# Fitting a nanobody to an MmcQ/YjbR family protein

This site on an MmcQ/YjbR family DNA-binding protein posed a mixed chemical problem. Aromatic rings, which favor shelter from water, lay close to lysines and backbone groups, which need either water or a polar partner. A binder had to cover the first kind without stranding the second.

Target sequence: MTDEDLISLALGLPEAAESSHFGTRDFRVRGKIFMTLRGPDFCVVKLTPDQQQMASAVMPRHVAAVPGSWGLKGWTRLFHRDAGNEEIKRLLRQAWRNVAPKSMALPED

Starting nanobody (VHH): QWQLVESGGGLVQAGGSLRLSCTASGFTFSENMMGWYRQTAGNEREWVAFIDDDGITGYADSVKGRFTISRDNAKNTVYLQMNSLKPEDTAVYYCAALDFDTAELSWGQGTPVTVSS

In silico complex, binder last:
Amino acid sequence: MTDEDLISLALGLPEAAESSHFGTRDFRVRGKIFMTLRGPDFCVVKLTPDQQQMASAVMPRHVAAVPGSWGLKGWTRLFHRDAGNEEIKRLLRQAWRNVAPKSMALPED
Amino acid sequence: QWQLVESGGGLVQAGGSLRLSCTASGFTFSENMMGWYRQTAGNEREWVAFIDDDGITGYADSVKGRFTISRDNAKNTVYLQMNSLKPEDTAVYYCAALDFDTAELSWGQGTPVTVSS
């Protein structure tokens, strides 16, 4: 998935907005970050620890925890450029769901 | 509830130095990313520096080589050492923290810094 497609996908989620923290571009819903453009060749998404473990097992070349305490809490690097678009879309939608209000609907794709 | 309290601001002549402090409470300080922003009247807050939980730092281009961020986890305090100050460094300086559990930024009340020419 290209960086442009990734950004468009993030901004297409309900009430998603672009912002930044500490010089890094981020994507938020109601003030909560679900994706950051942290690395030159990866993004970071907010998964649960269980979702992170499953995604890492299924896509070991494209998914890895952020090192340290952030990774233990589910923050996850996606090497999206060499990964399939549907797999990245699913993980991004999961990240949005994890931080969005439980009452906010996420339409099926 | 996160509470961030800045101190150390004031008036200084160009070329001078100041050290800002930010003391945090109500959260696990050692596990969070911390940083500094600054704001001039009529403008958006501008990022200045960050330090993560592993001690990795980053700086805005306008302050590289002049400002140094550090942290003391035993005191729940982050510092900004500001050297070679310029009049364009005049701003209200805000401490900020990113909570990896809530995925939100928290802000202090700000400490004003004035650099006279």
């Amino acid at each position: 998935m290209t960086d442009e497609d990734l950004i468009s996908l993030a901004l297409g989620l309900p009430e998603a907005a672009e912002s930044s923290h500490f010089g890094t571009r981020d994507f938020r819903v109601r003030g909560k970050i679900f994706m950051t453009l942290r690395g030159p060749d990866f993004c970071v998404v907010k998964l649960t620890p269980d979702q992170q473990q499953m995604a890492s097992a299924v896509m070991p070349r494209h998914v890895a925890a952020v090192p340290g305490s952030w990774g233990l809490k589910g923050w996850t690097r996606l090497f999206h450029r060499d990964a399939g678009n549907e797999e990245i879309k699913r993980l991004l939608r999961q990240a949005w769901r994890n931080v969005a209000p439980k009452s906010m609907a996420l339409p099926e794709d | 509830q996160w509470q961030l309290v800045e101190s150390g601001g004031g008036l200084v002549q160009a070329g001078g130095s100041l050290r800002l402090s930010c003391t945090a409470s109500g959260f696990t300080f050692s596990e969070n990313m911390m940083g500094w922003y600054r704001q001039t009247a009529g403008n958006e807050r501008e990022w200045v520096a960050f330090i993560d939980d592993d001690g990795i730092t980053g700086y805005a281009d306008s302050v590289k080589g002049r400002f140094t961020i550090s942290r003391d986890n035993a005191k729940n305090t982050v510092y900004l050492q500001m050297n070679s100050l310029k009049p364009e460094d005049t701003a209200v300086y805000y401490c900020a923290a990113l909570d990896f559990d809530t995925a939100e930024l928290s802000w202090g009340q700000g400490t004003p810094v004035t650099v006279s020419s």

All structures and outcomes described here were computed, not measured. Residues are numbered sequentially along each chain rather than by an antibody scheme.

In the starting model, the binder's Met33, Tyr37, Trp47, Phe50, Ala96 and Leu105 surrounded target Phe22. CDR3, the third of the nanobody's variable loops, also reached target His21, Ile33, Trp70 and Trp75 and formed salt bridges with Lys32 and Lys73. Each design was compared with the working design, meaning the best one up to that point.

## 1. Positions 31 and 98

The first design put aspartate in place of the binder's Glu31 and threonine in place of its Leu98. Glu31, in CDR1, had only grazed target Ser69 and Trp70, while Leu98, in CDR3, had rested against His21, Ile33 and Trp70. The pair came out behind in the prediction.

Asp31 hydrogen-bonded to target Ser69, and Thr98 touched target Phe22 and Trp70 but neither His21 nor Ile33. The shorter, more polar threonine may have covered this patch poorly, though its effect was not isolated.

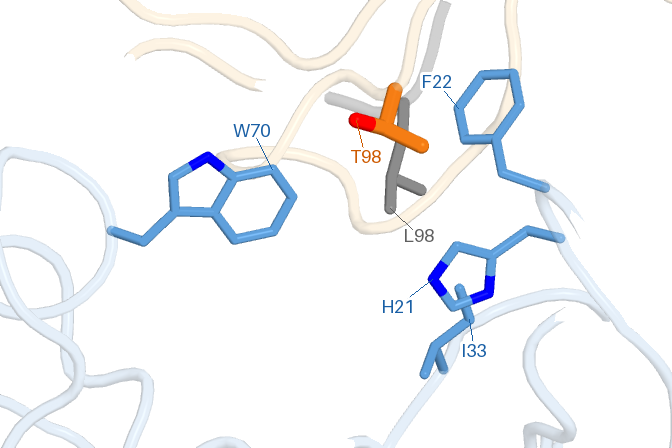
Threonine in place of Leu98, with the old side chain gray, the new one orange and target His21, Phe22, Ile33 and Trp70 blue. Throughout, dashed lines are the polar contacts of just the one model drawn; the text counts only contacts that most of the models share.

## 2. Positions 50 and 98

Next came isoleucine in place of Phe50, a CDR2 neighbor of target Phe22, and phenylalanine in place of Leu98, beside target His21, Ile33 and Trp70. Together they were expected to hurt.

Ile50 still met target Phe22, while Phe98 traded target His21 for Trp75. Both positions stayed hydrophobic, which suggested a problem of shape at one or both.

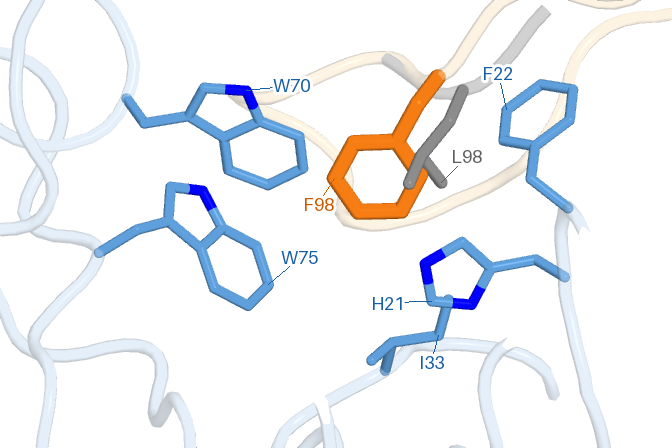
Phenylalanine in place of Leu98, with target His21, Phe22, Ile33, Trp70 and Trp75.

## 3. Position 100

This design had proline in place of Phe100, a CDR3 residue that had lain against target Ser69, Trp70 and Lys73 and hydrogen-bonded to Trp75 through its backbone. It came out ahead in the prediction and became the working design.

Pro100 kept all those contacts except Ser69, and binder Asn32 gained a hydrogen bond to target Trp70. Proline restricts backbone rotation, so it may have held the loop in a suitable shape.

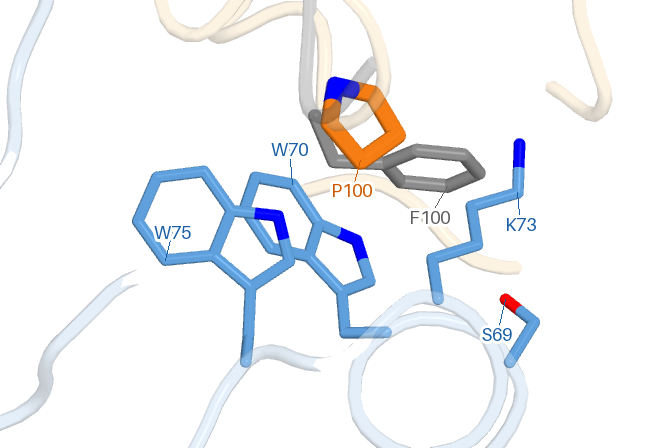
Proline in place of Phe100, with target Ser69, Trp70, Lys73 and Trp75.

## 4. Positions 35 and 103

Leucine in place of Gly35 was paired with tyrosine in place of Ala103. Gly35, in CDR1, had just reached target Phe22. Ala103, in CDR3, had nestled against target Lys32, Ile33 and Trp75, sharing a backbone hydrogen bond with Ile33. The design came out far behind in the prediction.

The nanobody could not be placed reliably, so there were no new contacts to read. Crowding was a plausible cause, since two very small residues had become large ones.

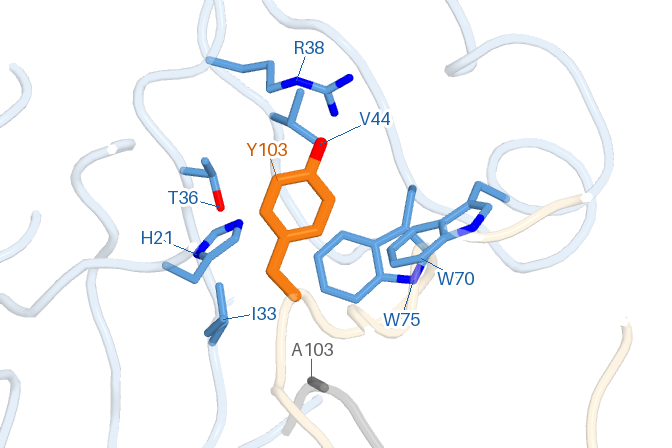
Tyrosine in place of Ala103, laid onto the earlier design's pose, with target residues including His21, Ile33, Trp70 and Trp75.

## 5. Position 102

The sole substitution was serine in place of Thr102, whose backbone had linked CDR3 to target Lys32 by a hydrogen bond. It was expected to help and was carried forward.

Ser102 kept that bond, and the changes lay elsewhere. Binder Glu31 formed a salt bridge with target Lys73, Met33 reached target Trp70, and Asp53 hydrogen-bonded to target Ser69. Meanwhile, binder Glu31 and Asn32 lost hydrogen bonds, and Ala103 lost contact with target Lys32. Removing a methyl group may have let the binder settle differently, but the local contact did not explain the gain.

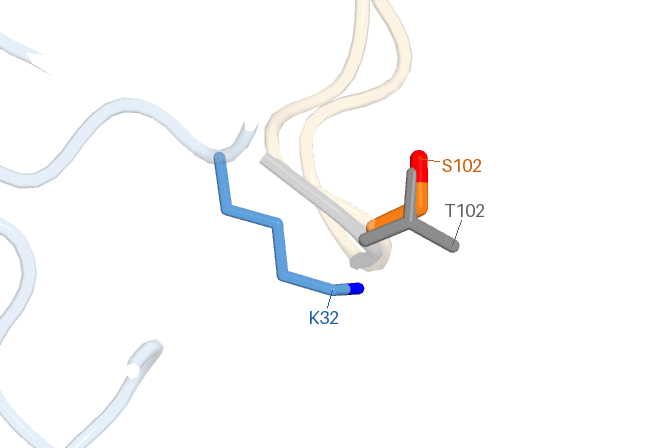
Serine in place of Thr102, with target Lys32.

## 6. Position 98

Tyrosine was tried in place of Leu98, which still sat against target His21, Ile33 and Trp70. This was expected to hurt badly.

Tyr98 missed target His21, and the three contacts that had arrived with Ser102 disappeared. Phenylalanine had also missed His21, suggesting that a broad, rigid ring fitted this space less well than leucine.

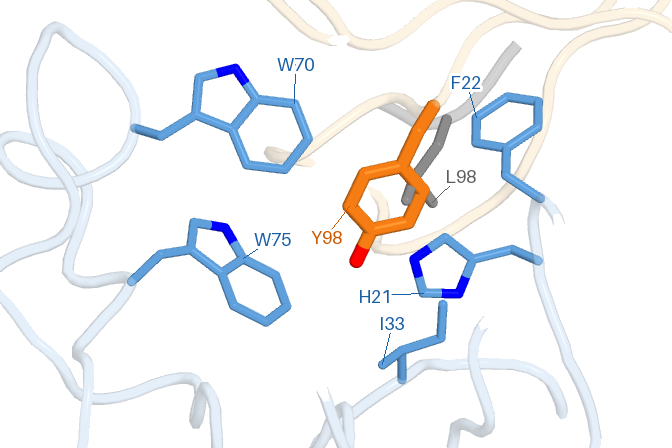
Tyrosine in place of Leu98, with target His21, Phe22, Ile33, Trp70 and Trp75.

## 7. Position 98

Another design put asparagine in place of Leu98, facing the same three target residues. It came out far behind in the prediction.

No dependable binding arrangement emerged. Asparagine is branched much like leucine but is polar, so the patch probably called for a nonpolar surface as well as a suitable shape.

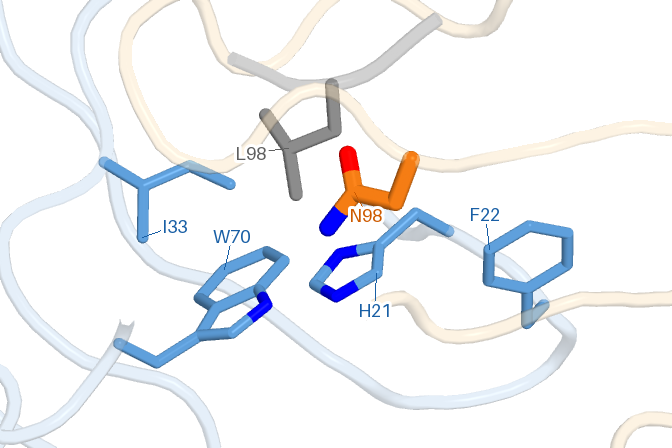
Asparagine in place of Leu98, with target His21, Phe22, Ile33 and Trp70.

## 8. Positions 50 and 103

Leucine stood in place of both Phe50, which had touched target Phe22, and Ala103, which had touched target Ile33 and Trp75. The prediction put this design far behind.

Leu50 stayed against target Phe22, but Leu103 lost both the packing and the backbone bond with target Ile33. The bond from Pro100 to target Trp75 also went. Extra bulk at 103 may have pushed CDR3 out of position, although Leu50 could have contributed to the outcome.

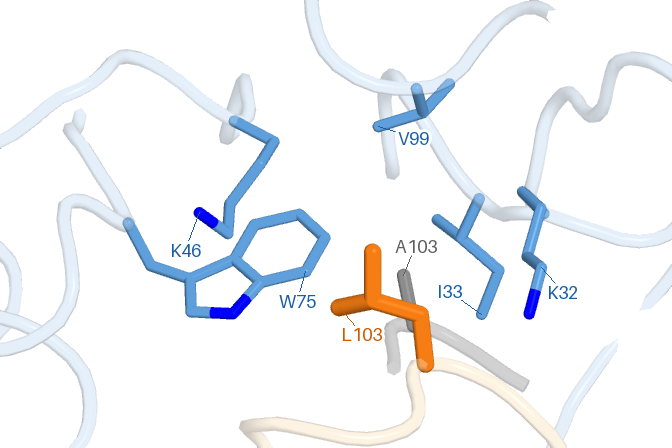
Leucine in place of Ala103, with target Lys32, Ile33, Lys46, Trp75 and Val99.

## 9. Position 105

Serine went in place of Leu105, a CDR3 residue that had leaned on target His21 and Phe22. The design came out about level in the prediction and was not adopted.

Ser105 hydrogen-bonded to target Arg28 instead, while binder Glu104 lost its salt bridge with target Lys32. The new polar contact may have offset the losses.

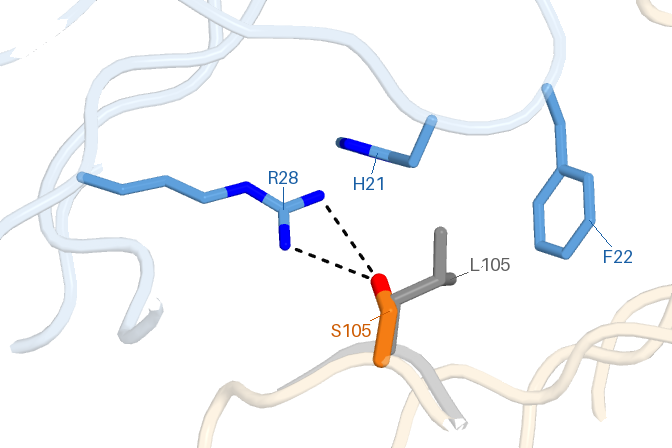
Serine in place of Leu105, with target His21, Phe22 and Arg28.

## 10. Position 35

This design carried valine in place of Gly35, which had made only glancing contact with target Phe22. The substitution was expected to hurt severely.

As in the design containing Leu35, the complex could not be modelled with confidence. Glycine's lack of a side chain probably left room for the target's ring or for the binder residues around it.

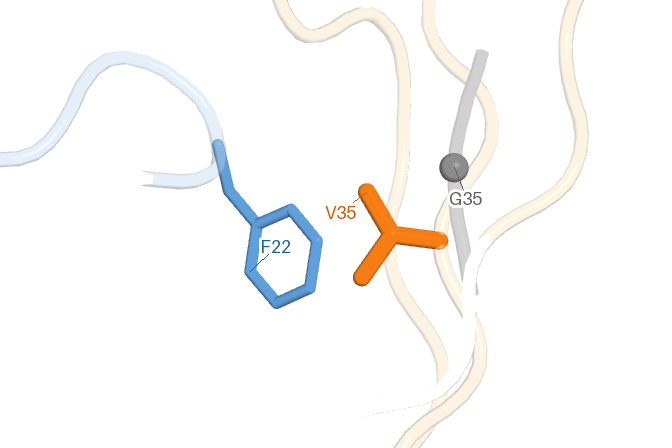
Valine in place of Gly35, with target Phe22.

## 11. Positions 100 and 101

CDR3 received glutamine in place of Pro100 and isoleucine in place of Asp101. The proline had rested on target Trp70 and Lys73, and the aspartate had formed a salt bridge with that lysine. The pair came out behind in the prediction.

Gln100 added hydrogen bonds to target Ser69 and Lys73, while Ile101 touched the lysine without pairing its charge. The added bonds apparently did not repay the loss of the salt bridge, proline's rigidity, or both.

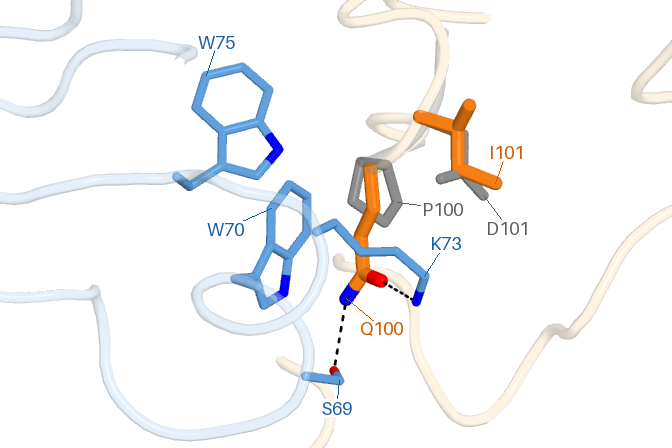
Glutamine in place of Pro100 and isoleucine in place of Asp101, with target Ser69, Trp70, Lys73 and Trp75.

## 12. Positions 34 and 102

Isoleucine in place of Met34 accompanied threonine in place of Ser102. Met34, in CDR1, had brushed target Phe22, and the serine's backbone had bonded to target Lys32. Little change was expected, and the working design stayed as it was.

Ile34 remained at the fringe of target Phe22, and Thr102 only skimmed target Lys32. The contacts did not explain why threonine seemed tolerated here. Serine's earlier advantage may have depended on the surrounding sequence.

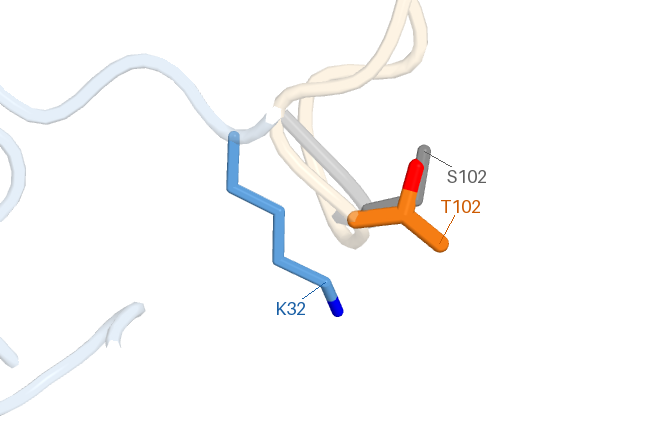
Threonine in place of Ser102, with target Lys32.

## 13. Positions 53 and 101

This design had isoleucine in place of Asp53, in CDR2, and glutamine in place of Asp101. The aspartates had supplied a hydrogen bond to target Ser69 and a salt bridge to Lys73, respectively. It came out far behind in the prediction.

Ile53 found no lasting partner, Gln101 scarcely reached target Lys73, and binder Glu31 lost its salt bridge too. Leaving that lysine without either acidic partner was a likely cost, though the two substitutions could not be separated.

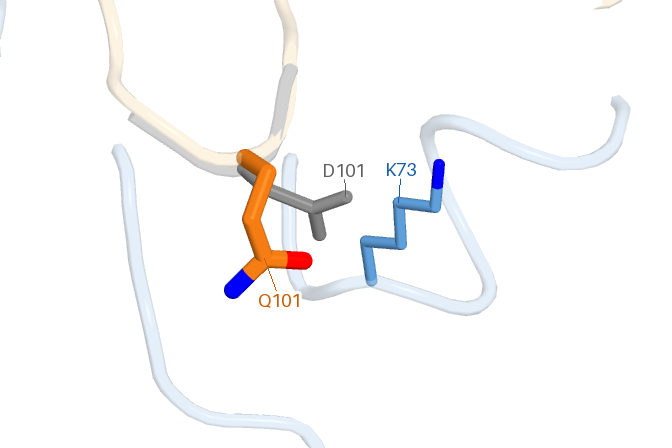
Glutamine in place of Asp101, with target Lys73.

## 14. Positions 31 and 50

Aspartate in place of Glu31 was now combined with methionine in place of Phe50. Glu31 had paired with target Lys73 and bonded through its backbone to Trp70, while Phe50 had adjoined target Phe22. The combination was expected to help and became the working design.

Asp31 kept both interactions and added a hydrogen bond to target Ser69, and Met50 stayed against target Phe22. The extra bond, methionine's flexibility, or both could have been responsible. The result also cast more suspicion on Thr98 in the first design, which had shared Asp31.

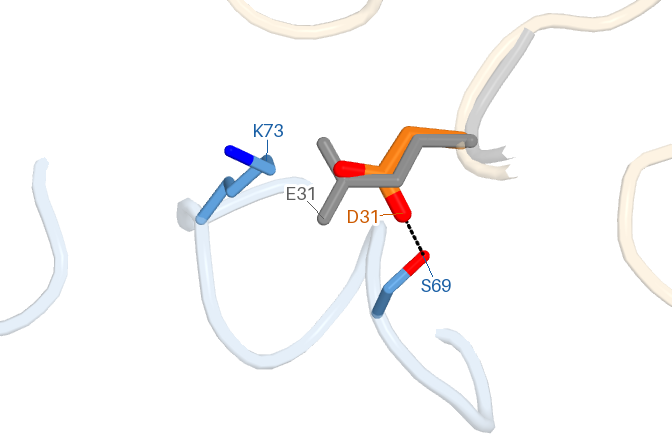
Aspartate in place of Glu31, with target Ser69 and Lys73.

## 15. Positions 32 and 54

Leucine was put in place of both Asn32, in CDR1, and Asp54, in CDR2. Neither had held a consistent contact with the target in the working design. The pair came out ahead in the prediction and was kept.

Leu54 lay against target Pro67 and Gly68, and binder Asp53 gained contact with target Trp70 and a bond to the backbone of Ser69. Leu105 slipped off target His21. Extending the interface over a small nonpolar surface was a plausible benefit. Leu32 had no stable target partner but might have acted indirectly.

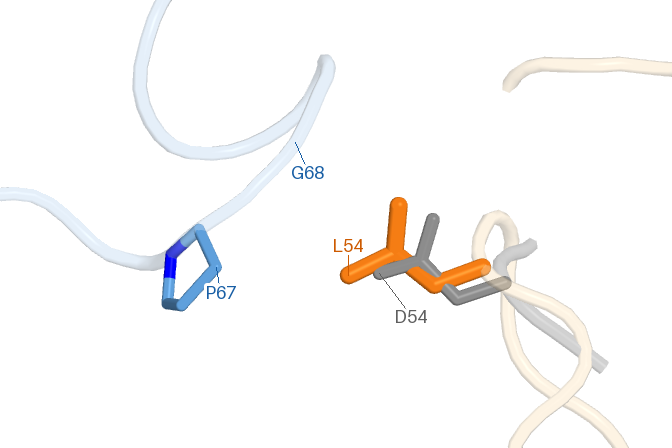
Leucine in place of Asp54, with target Pro67 and Gly68.

## 16. Positions 103 and 105

Lysine in place of Ala103 came with valine in place of Leu105. The alanine had by now touched target Lys32, Ile33, Lys46 and Trp75, and the leucine had touched target Phe22. These substitutions were expected to hurt.

Lys103 kept the backbone bond with target Ile33 and reached Val99, but no longer packed against Ile33. Val105 left target Phe22, and Ser102 lost its bond to target Lys32. A positive charge beside two target lysines was probably unfavorable, although valine may have shared the cost.

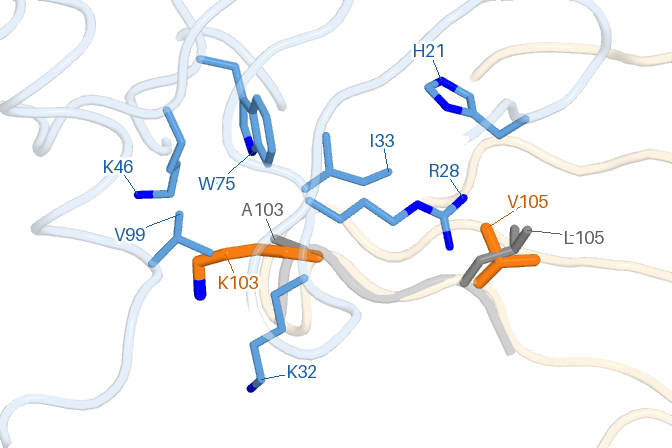
Lysine in place of Ala103 and valine in place of Leu105, with target residues including His21, Arg28, Lys32, Ile33 and Lys46.

## 17. Positions 98 and 103

Glutamine in place of Leu98 joined lysine in place of Ala103. Both old residues had touched target Ile33, with the leucine also covering His21 and Trp70. The design came out far behind in the prediction.

Gln98 retained only target Trp70, and Lys103 packed only against target Lys32 and Val99. The binder also lost Asp31's salt bridge and Ser102's backbone bond. Two polar side chains probably left the nonpolar patch around target Ile33 poorly covered.

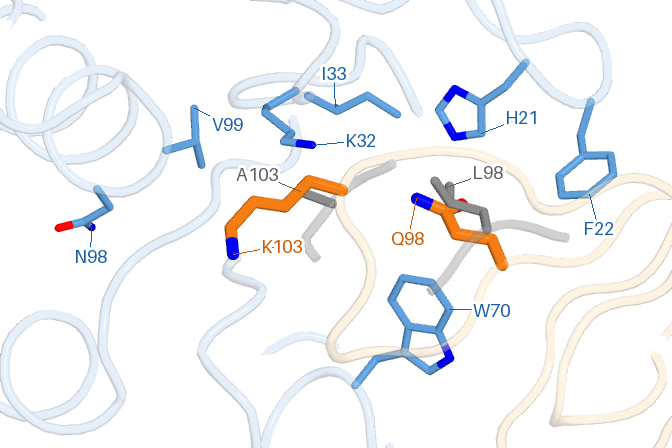
Lysine in place of binder Ala103 and glutamine in place of binder Leu98, with target residues including His21, Lys32, Ile33, Trp70 and Val99.

## What the predictions favored

Design 15 was the best overall and came out far ahead of the start, with a confidently predicted interface. It carried the new residues Asp31, Leu32, Met50, Leu54, Pro100 and Ser102.

Final sequence: QWQLVESGGGLVQAGGSLRLSCTASGFTFSDLMMGWYRQTAGNEREWVAMIDDLGITGYADSVKGRFTISRDNAKNTVYLQMNSLKPEDTAVYYCAALDPDSAELSWGQGTPVTVSS

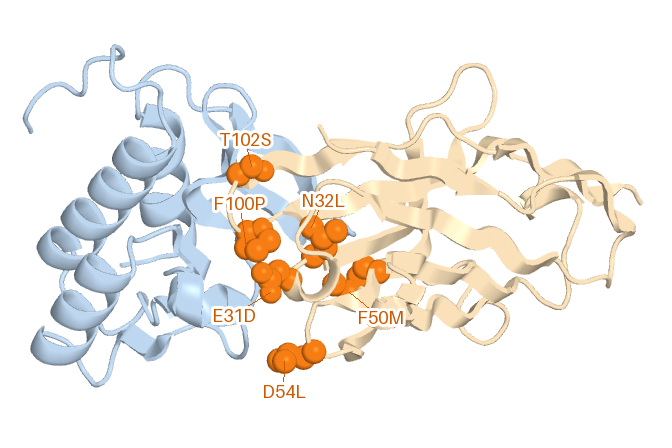
The whole final complex, with the target pale blue, the binder pale orange and the side chains that differ from the start as orange spheres.

The predictions favored a nonpolar cradle for target Phe22, built from binder Met33, Tyr37, Trp47, Met50, Ala96 and Leu105, of which the last tolerated serine. In CDR3 they favored leucine at 98 against target His21, Ile33 and Trp70, proline at 100, and a small alanine at 103, where the two backbones met. Serine at 102 helped in one setting.

Around this core, the favored binder offered acidic side chains: Asp31 and Asp101 for target Lys73, Glu104 for target Lys32, and Asp53 for target Ser69. Its Leu54 covered target Pro67 and Gly68.

The predictions argued most directly against bulk at binder position 35 and against polar or aromatic side chains at 98. On the evidence of paired substitutions, they also discouraged large or positive residues at 103 and removal of the negative charge at 101.